# Designing an antibody Fv against a Lachnospiraceae helix-turn-helix protein

The target is a helix-turn-helix protein from Lachnospiraceae: MQIEKYIADKITFLCEKRDISKYRLSQLSGISQSSLGRIMAQENLPSLITLEKICAALGVTLSQLFSGR

The starting heavy chain (HC) and light chain (LC), each numbered sequentially, are: VH: EVQLVESGGGLVQPGGSLRLSCAASGFTLPILSIHWVRQAPGKGLEWVASISWYDGHAYYADSVKGRFTISADTSKNTAYLQMNSLRAEDTAVYYCARLINGFGSSSPYNRSYWGQGTLVTVSS VL: DIQMTQSPSSLSASVGDRVTITCRASQSISDDLAWYQQKPGKAPKLLIYSASTLQSGVPSRFSGSRSGTDFTLTISSLQPEDFATYYCQQYYSEPVTFGQGTKVEIK

Here is the predicted structure of the unmutated complex.
């Protein structure tokens, strides 16, 4: 599985389990909805800094995000 | 199969109170984000309230702020709308819904689920 | 809040007609727009999300498109079961907001 797809799938899974919208994730993480959209469409590989912000908003660590890899 | 079932509607006098329930089934996750949407007879859809337990916030339309309270009991997989100080203009069919979360089309949770609605009539 | 201005408020059409309904958002909402069909006494039914993606089980005669902040629902060949009221809804920001609806009636 490409890493872009893994990241998108994992973020989607976490948001669905927490029942958090793209709007709310954007507000909590400080990442724009357009940037989140590109990550979720697998058009961009996010930076580690961007991933850390998303993980913090979702209450997980980078280690936990990649635990299935 | 995902289902949302509203209950608790009925006839009430102005100034009265009702508590609506939205029982969810077929979900394997807690109910964290539920919307209440109402429709007055012959009118369009109006958003009323929502709750997201992840960030601990409830949101309300200006027309209901201070009178309505949204809550949930995750052990019963049920959301509630407590309606106080009811007015004639609150007369409507009330739907509970789980709305699209804005993530991609491949997500099983990027779907919309609506209950059948429950009628609230506020009249002398 | 984001205003959704829907037009027309009603229209009359015959079976087989091409029907077009539009919504305009008061600001950019990307593709975060859904279209619903509602029949009397029933809850709204999702037809289209992400502006143009058909929900599972929705006939291919329904389509959606976006040009900037203008969104269009098209029914290519109207069928008897399509006489209903149609609503657009944005989910770009909270609170979600709906258009005022378009009633499609038999001519």
């Amino acid at each position: 599985m490409q890493i872009e797809k893994y990241i998108a799938d994992k973020i989607t899974f976490l948001c669905e389990k927490r029942d958090i919208s793209k709007y709310r994730l954007s507000q909590l993480s400080g990442i724009s909805q357009s940037s989140l959209g590109r990550i979720m469409a697998q058009e961009n590989l996010p930076s580690l800094i961007t991933l850390e912000k998303i993980c913090a908003a979702l209450g997980v660590t980078l280690s936990q995000l990649f635990s299935g890899r | 199969e995902v289902q949302l079932v509203e209950s608790g509607g009925g006839l009430v006098q102005p100034g009265g109170s009702l508590r609506l329930s939205c029982a969810a089934s077929g979900f394997t996750l807690p109910i964290l984000s539920i919307h209440w949407v109402r429709q007055a007879p012959g009118k369009g859809l109006e958003w009323v309230a929502s709750i997201s337990w992840y960030d601990g916030h409830a949101y309300y339309a200006d027309s209901v702020k201070g009178r309505f309270t949204i809550s949930a009991d995750t052990s019963k997989n049920t959301a509630y709308l407590q309606m106080n100080s009811l007015r004639a203009e609150d007369t409507a069919v009330y739907y509970c819904a789980r709305l699209i979360n804005g993530f991609g089309s491949s997500s099983p949770y990027n779907r919309s689920y609506w209950g059948q609605g429950t009628l609230v009539t506020v009249s002398s | 809040d984001i205003q959704m201005t829907q037009s027309p408020s009603s229209l009359s059409a015959s079976v087989g007609d091409r029907v077009t309904i539009t919504c305009r958002a008061s600001q950019s909402i990307s593709d975060d727009l859904a279209w619903y069909q509602q029949k009397p006494g029933k809850a709204p039914k999702l037809l289209i999300y992400s502006a143009s993606t058909l929900q599972s089980g929705v006939p291919s005669r329904f389509s959606g498109s976006r040009s900037g902040t203008d969104f269009t629902l098209t029914i290519s060949s109207l069928q008897p079961e399509d006489f209903a009221t149609y609503y657009c809804q944005q989910y770009y920001s909270e609170p979600v907001t709906f258009g005022q609806g378009t009633k499609v009636e038999i001519k």

All structures and outcomes here are computed predictions, untested by experiment.

## The heavy-chain loops and their light-chain neighbors

What happens with HC L32M, G102S and Y109R, where L32 lies against target D19, G102 grazes K22 and Y109 rests on E16? The predicted effect is positive, and this mutant becomes the reference. S102 hydrogen-bonds to the target's K22 backbone, while HC N101 loses its bond there. M32 and R109 only brush target D19 and K17. The serine hydroxyl may help, but no mutation is isolated.

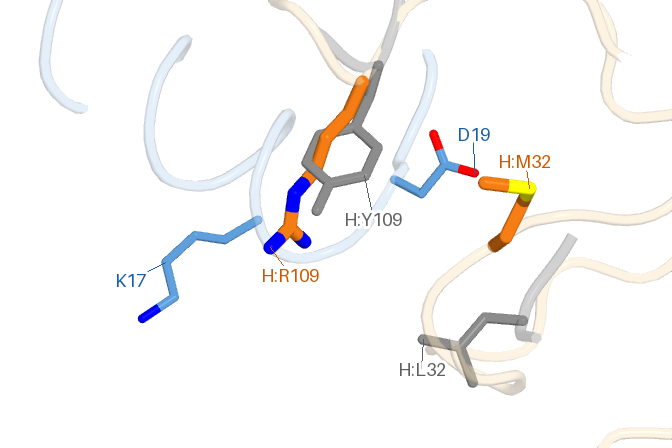
HC Y109R and L32M near target K17 and D19, with old side chains gray, new ones orange and target residues blue. In every panel, a dashed line is a polar contact in that particular model; the description keeps to bonds found in a majority of the models.

Does charge matter at HC S105, which has no stable contact, and LC S93, against target Y23? With HC S105K and LC S93E, the predicted effect is neutral, so the reference stays. E93 still meets Y23, K105 finds no partner, and HC S102 loses its hydrogen bond.

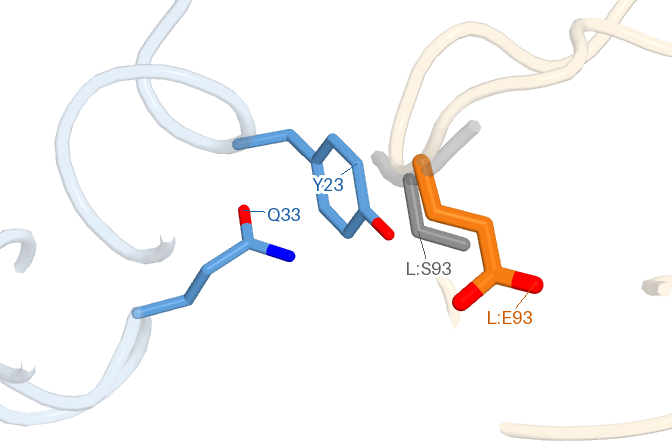
LC S93E with target Y23 and Q33.

What about HC D55A, F103L and S107N? D55 forms a salt bridge with target R24, F103 lies against C15, E16, I20 and S21, and S107 hydrogen-bonds to E16. The predicted effect is strongly negative. The mutant cannot be placed reliably, perhaps because leucine covers less surface than the ring and alanine cannot pair charges.

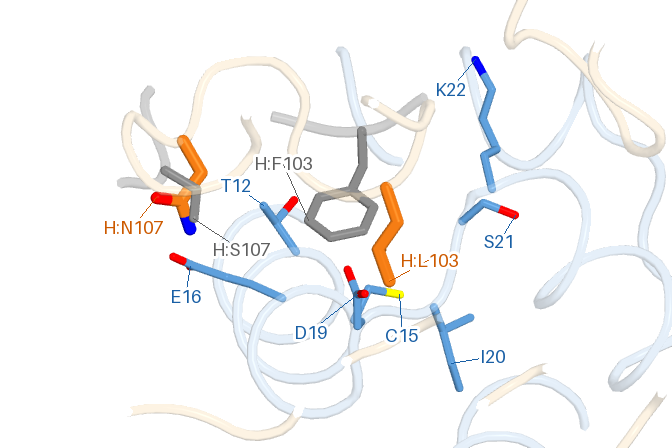
HC F103L and S107N overlaid on the reference pose, near target C15, E16 and S21.

How do HC Y54H, D55V, R98Y and N101S fare? Y54 nestles among target R18, I20, L28 and L58 and hydrogen-bonds to the A57–G59 backbone. D55 pairs with target R24, R98 pairs with D19, and N101 touches S21. Here the predicted effect is negative, and the pose is uncertain. Removing charge pairs while shortening Y54 could explain it.

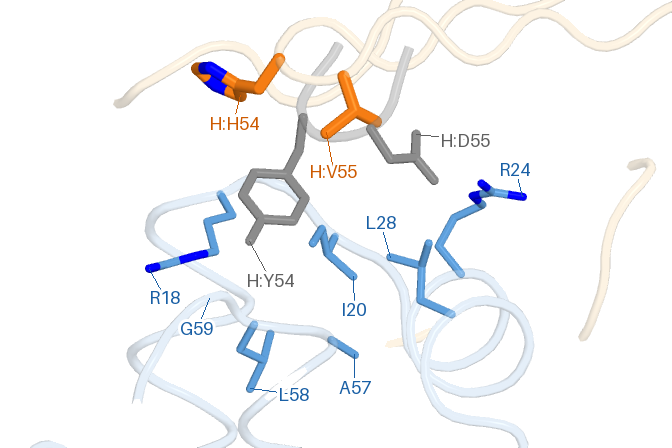
HC Y54H and D55V overlaid on the reference pose, near target I20, R24 and L58.

Is there room for HC S33K and N101H, where S33 hydrogen-bonds with target D19 and N101 meets S21? The predicted effect is sharply negative, with no dependable pose. Both replacements are larger and may crowd this target loop.

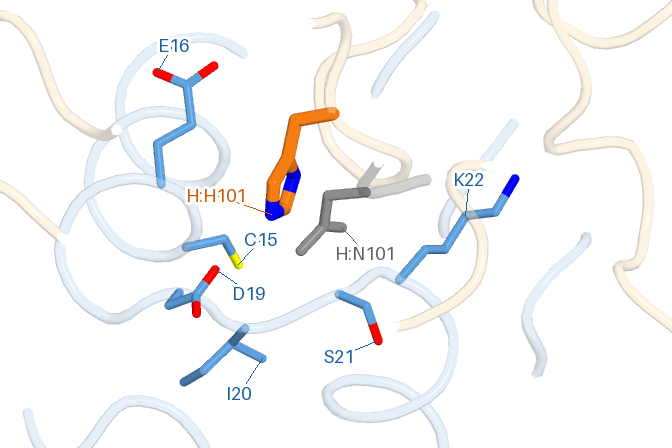
HC N101H beside target D19, I20 and S21.

Suppose HC S33G removes the side chain bonded to target D19, while LC S93N and E94P alter the residues against Y23? A large negative effect is predicted, and the placement is unresolved. Glycine lacks a hydroxyl and proline constrains the backbone; either might contribute.

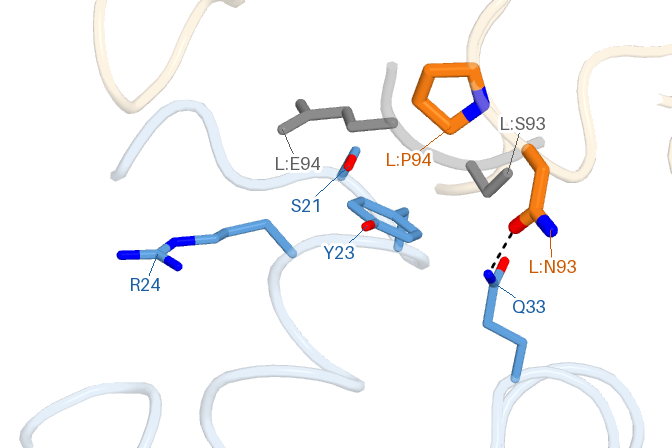
LC E94P and S93N near target Y23 and R24.

## The aromatic contacts and the surrounding loops

What follows from HC Y54F and LC Y92I? Y54 bonds to the target's A57–G59 backbone, while Y92 leans on Q33 and bonds to it through its own backbone. The predicted effect is strongly negative, leaving no trustworthy pose. Phenylalanine keeps the ring but loses the hydroxyl, a plausible cause, though Y92I may share the blame.

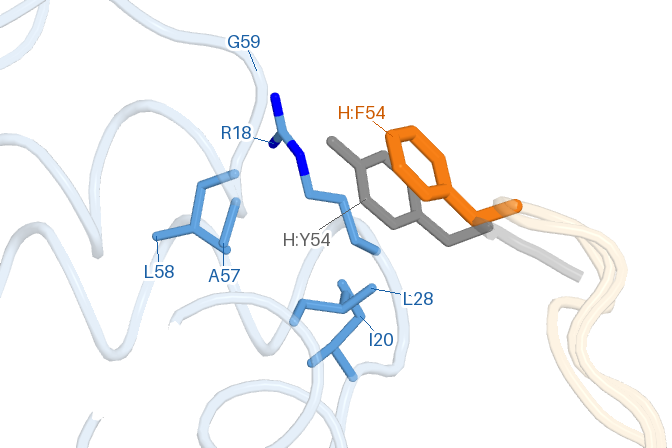
HC Y54F overlaid on the reference pose, near target A57, L58 and G59.

And HC N101S and S107G with LC E94P, at positions touching target S21, E16 and Y23 respectively? The predicted effect is heavily negative, and the docking is uncertain. Trimming polar groups and changing loop flexibility may both matter.

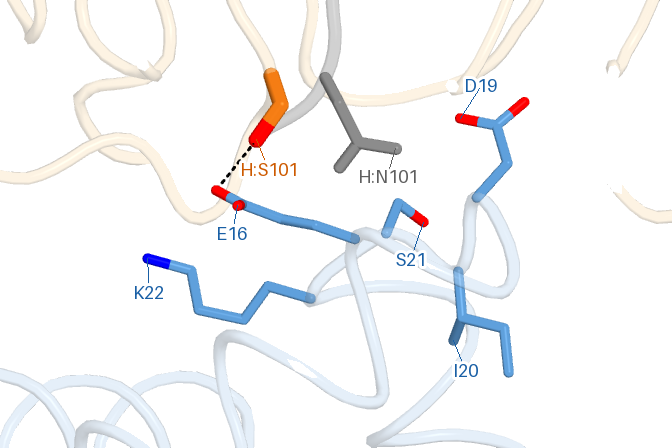
HC N101S near target D19 and S21.

Do HC M32I, HC Y59W and LC D32L suit this surface? M32 grazes target D19, Y59 hydrogen-bonds to R24, and D32 forms a salt bridge with K22. The prediction is a large negative effect, without a settled pose. Greasier side chains probably make poorer partners for R24 and K22.

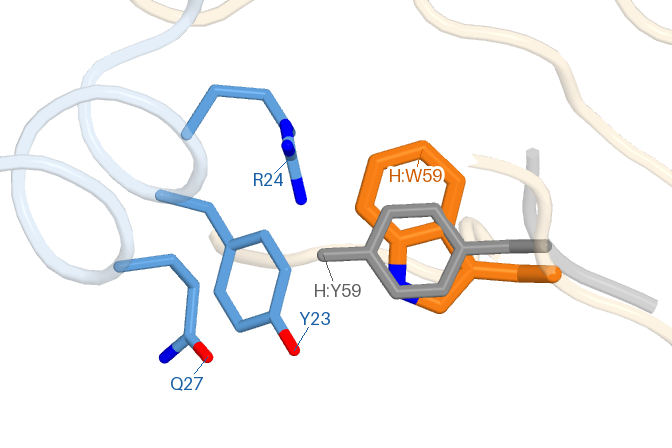
HC Y59W overlaid on the reference pose, near target Y23 and R24.

Can HC I31S and G104S matter when neither original residue holds a steady contact? Their predicted effect is positive, giving a new reference. S31 brushes target K17 and D19, and S104 has no lasting partner. HC F103 trades target E16 and I20 for T12, K22 and M40, so the benefit may come from reseating its ring.

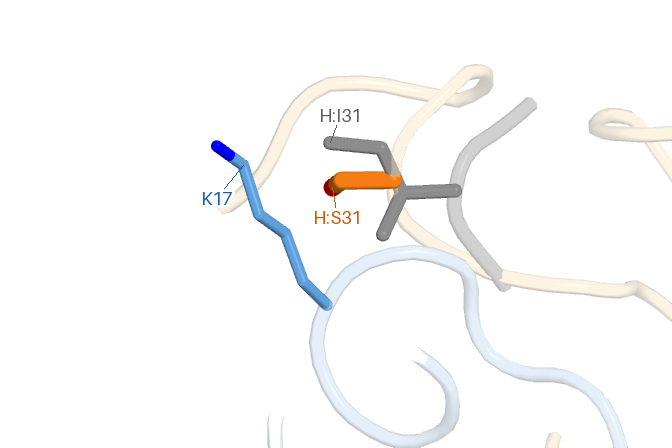
HC I31S near target K17.

## The edges of the interface and its aromatic core

What do HC P108E and LC S30D do at positions with no stable target contact? Their predicted effect is strongly negative. E108 finds no partner, D30 only skims target K22 and Q33, and LC Y92 loses its backbone bond to Q33. That loss may contribute.

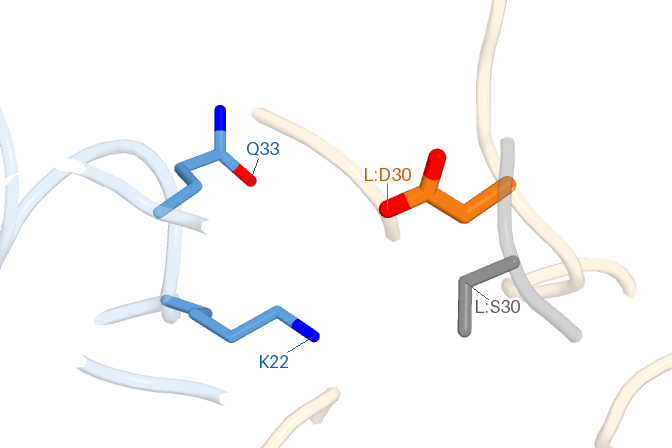
LC S30D near target K22 and Q33.

How about HC D55L and LC S93T, where D55 now just grazes target L28 and S93 rests on Y23? The predicted effect is neutral, and the reference stands. L55 settles against target I20 and L28, T93 keeps Y23, and LC E94 gains a bond to S21. However, HC Y54 loses target L28, L58 and its bond to A57, so gains and losses may cancel.

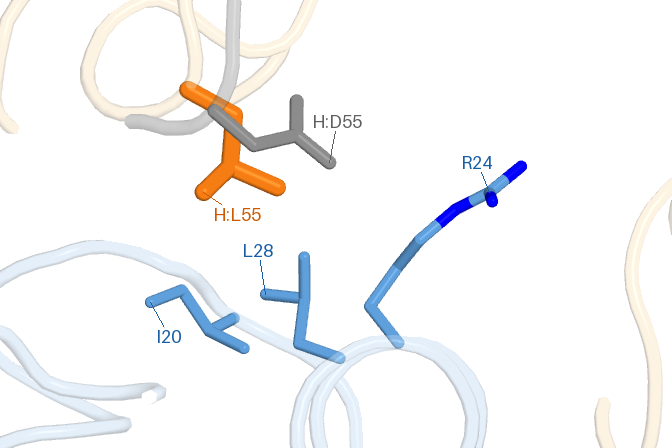
HC D55L with target I20, R24 and L28.

What if HC S33G, HC Y54L and LC Y92F change the residues holding target D19, the A57–G59 backbone and Q33? A strongly negative effect is predicted, with no reliable placement. Every mutation removes a hydroxyl, and leucine also gives up the ring, so several losses could add up.

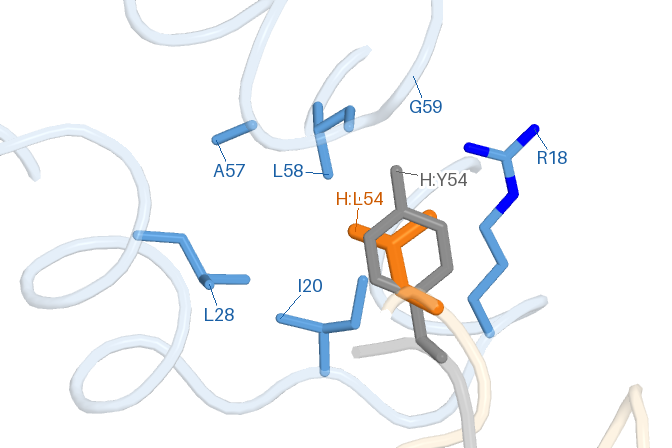
HC Y54L near target I20, L58 and G59.

What happens when HC S105K and P108E join LC S30D and S93E? S105 now hydrogen-bonds to target E16, S93 touches Y23, and the others lack steady contacts. The predicted effect is positive, and all are carried forward. D30 forms a salt bridge with target K22, E93 keeps Y23, and K105 and E108 have no stable target partner. One pair was neutral on an earlier reference and the other strongly negative, so the benefit seems to depend on context.

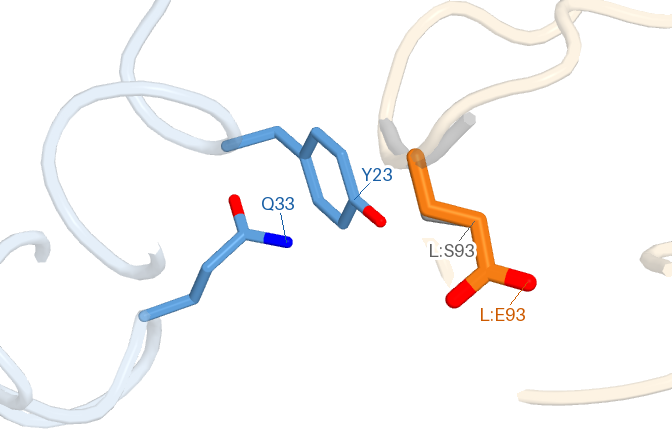
LC S93E beside target Y23 and Q33.

Next, what of HC S102D, HC F103H and LC E93D? S102 bonds to the target's K22 backbone, F103 covers a patch including C15, L25 and M40, and E93 meets Y23. The predicted effect is steeply negative, and the pose is unclear. Histidine may be too polar for that patch, and aspartate may be unable to replace serine's hydrogen bond.

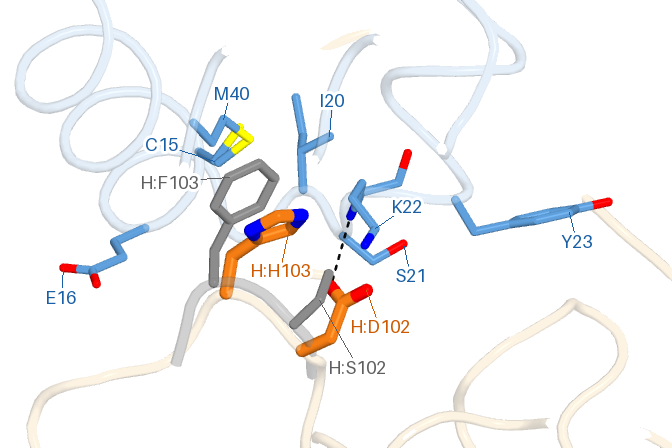
HC F103H and S102D near target C15, K22 and M40.

Will HC T28D, P30K and W53G register, when none of these positions steadily touches the target? The predicted effect is positive, and the mutant becomes the reference. The new residues make no stable contacts either. HC S33 shifts a bond onto the target's D19 backbone, Y54 leaves L28, and D55 loses a salt bridge with R24. These contacts do not explain the gain.

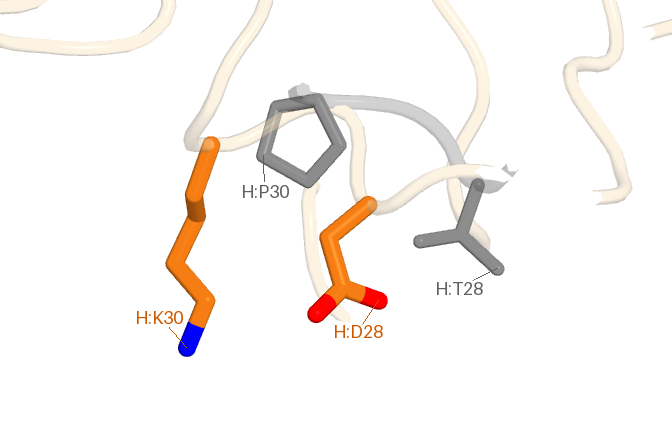
HC T28D and P30K, with no target residue close enough to show.

How do HC F103W, HC S106A and LC Y92V compare? F103 covers the target patch from T12 to M40, S106 grazes E16, and Y92 holds Q33. The predicted effect is strongly negative. W103 keeps most of the patch and bonds to the target's I20 and S21 backbone, while HC D55 and H57 engage R24. But A106 loses contact, V92 only skims Y23 and Q33, and LC D30 and E94 lose their salt bridges. The light-chain losses may outweigh the gains, so tryptophan cannot be blamed alone.

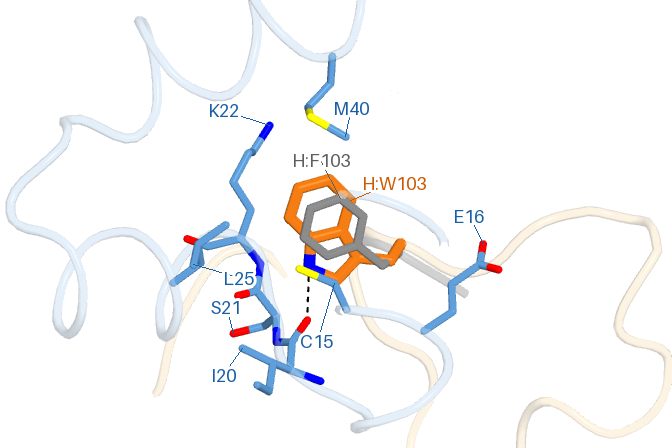
HC F103W with target I20, S21, L25 and M40.

## What this target wants

The best design, with a large positive predicted effect relative to the start and a confidently modelled interface, is: VH: EVQLVESGGGLVQPGGSLRLSCAASGFDLKSMSIHWVRQAPGKGLEWVASISGYDGHAYYADSVKGRFTISADTSKNTAYLQMNSLRAEDTAVYYCARLINSFSKSSERNRSYWGQGTLVTVSS VL: DIQMTQSPSSLSASVGDRVTITCRASQSIDDDLAWYQQKPGKAPKLLIYSASTLQSGVPSRFSGSRSGTDFTLTISSLQPEDFATYYCQQYYEEPVTFGQGTKVEIK

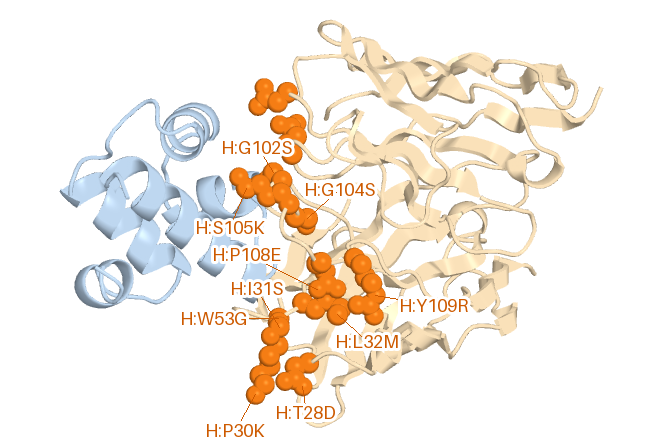
The final complex, with the target pale blue, the binder pale orange and mutated side chains as orange spheres.

The predictions favor aromatic anchors: tyrosine at HC 54, its ring against target R18, I20 and L58 and its hydroxyl available to the A57–G59 backbone, and phenylalanine at HC 103, against C15, L25 and M40. They favor compact polar residues at HC S33, N101 and S102 along target D19–K22, and tyrosines at HC 59 and LC 92 for target R24 and Q33. Complementary charges complete the modelled interface: HC R98 with target D19, LC D30 with K22, and LC E94 with R24.

HC 55 and LC 93 appear more tolerant. The predictions discourage replacing the anchors, crowding the target's D19 loop, or putting proline at LC 94. Since every mutant combines mutations, these preferences are inferences, and each is best judged in its surrounding sequence.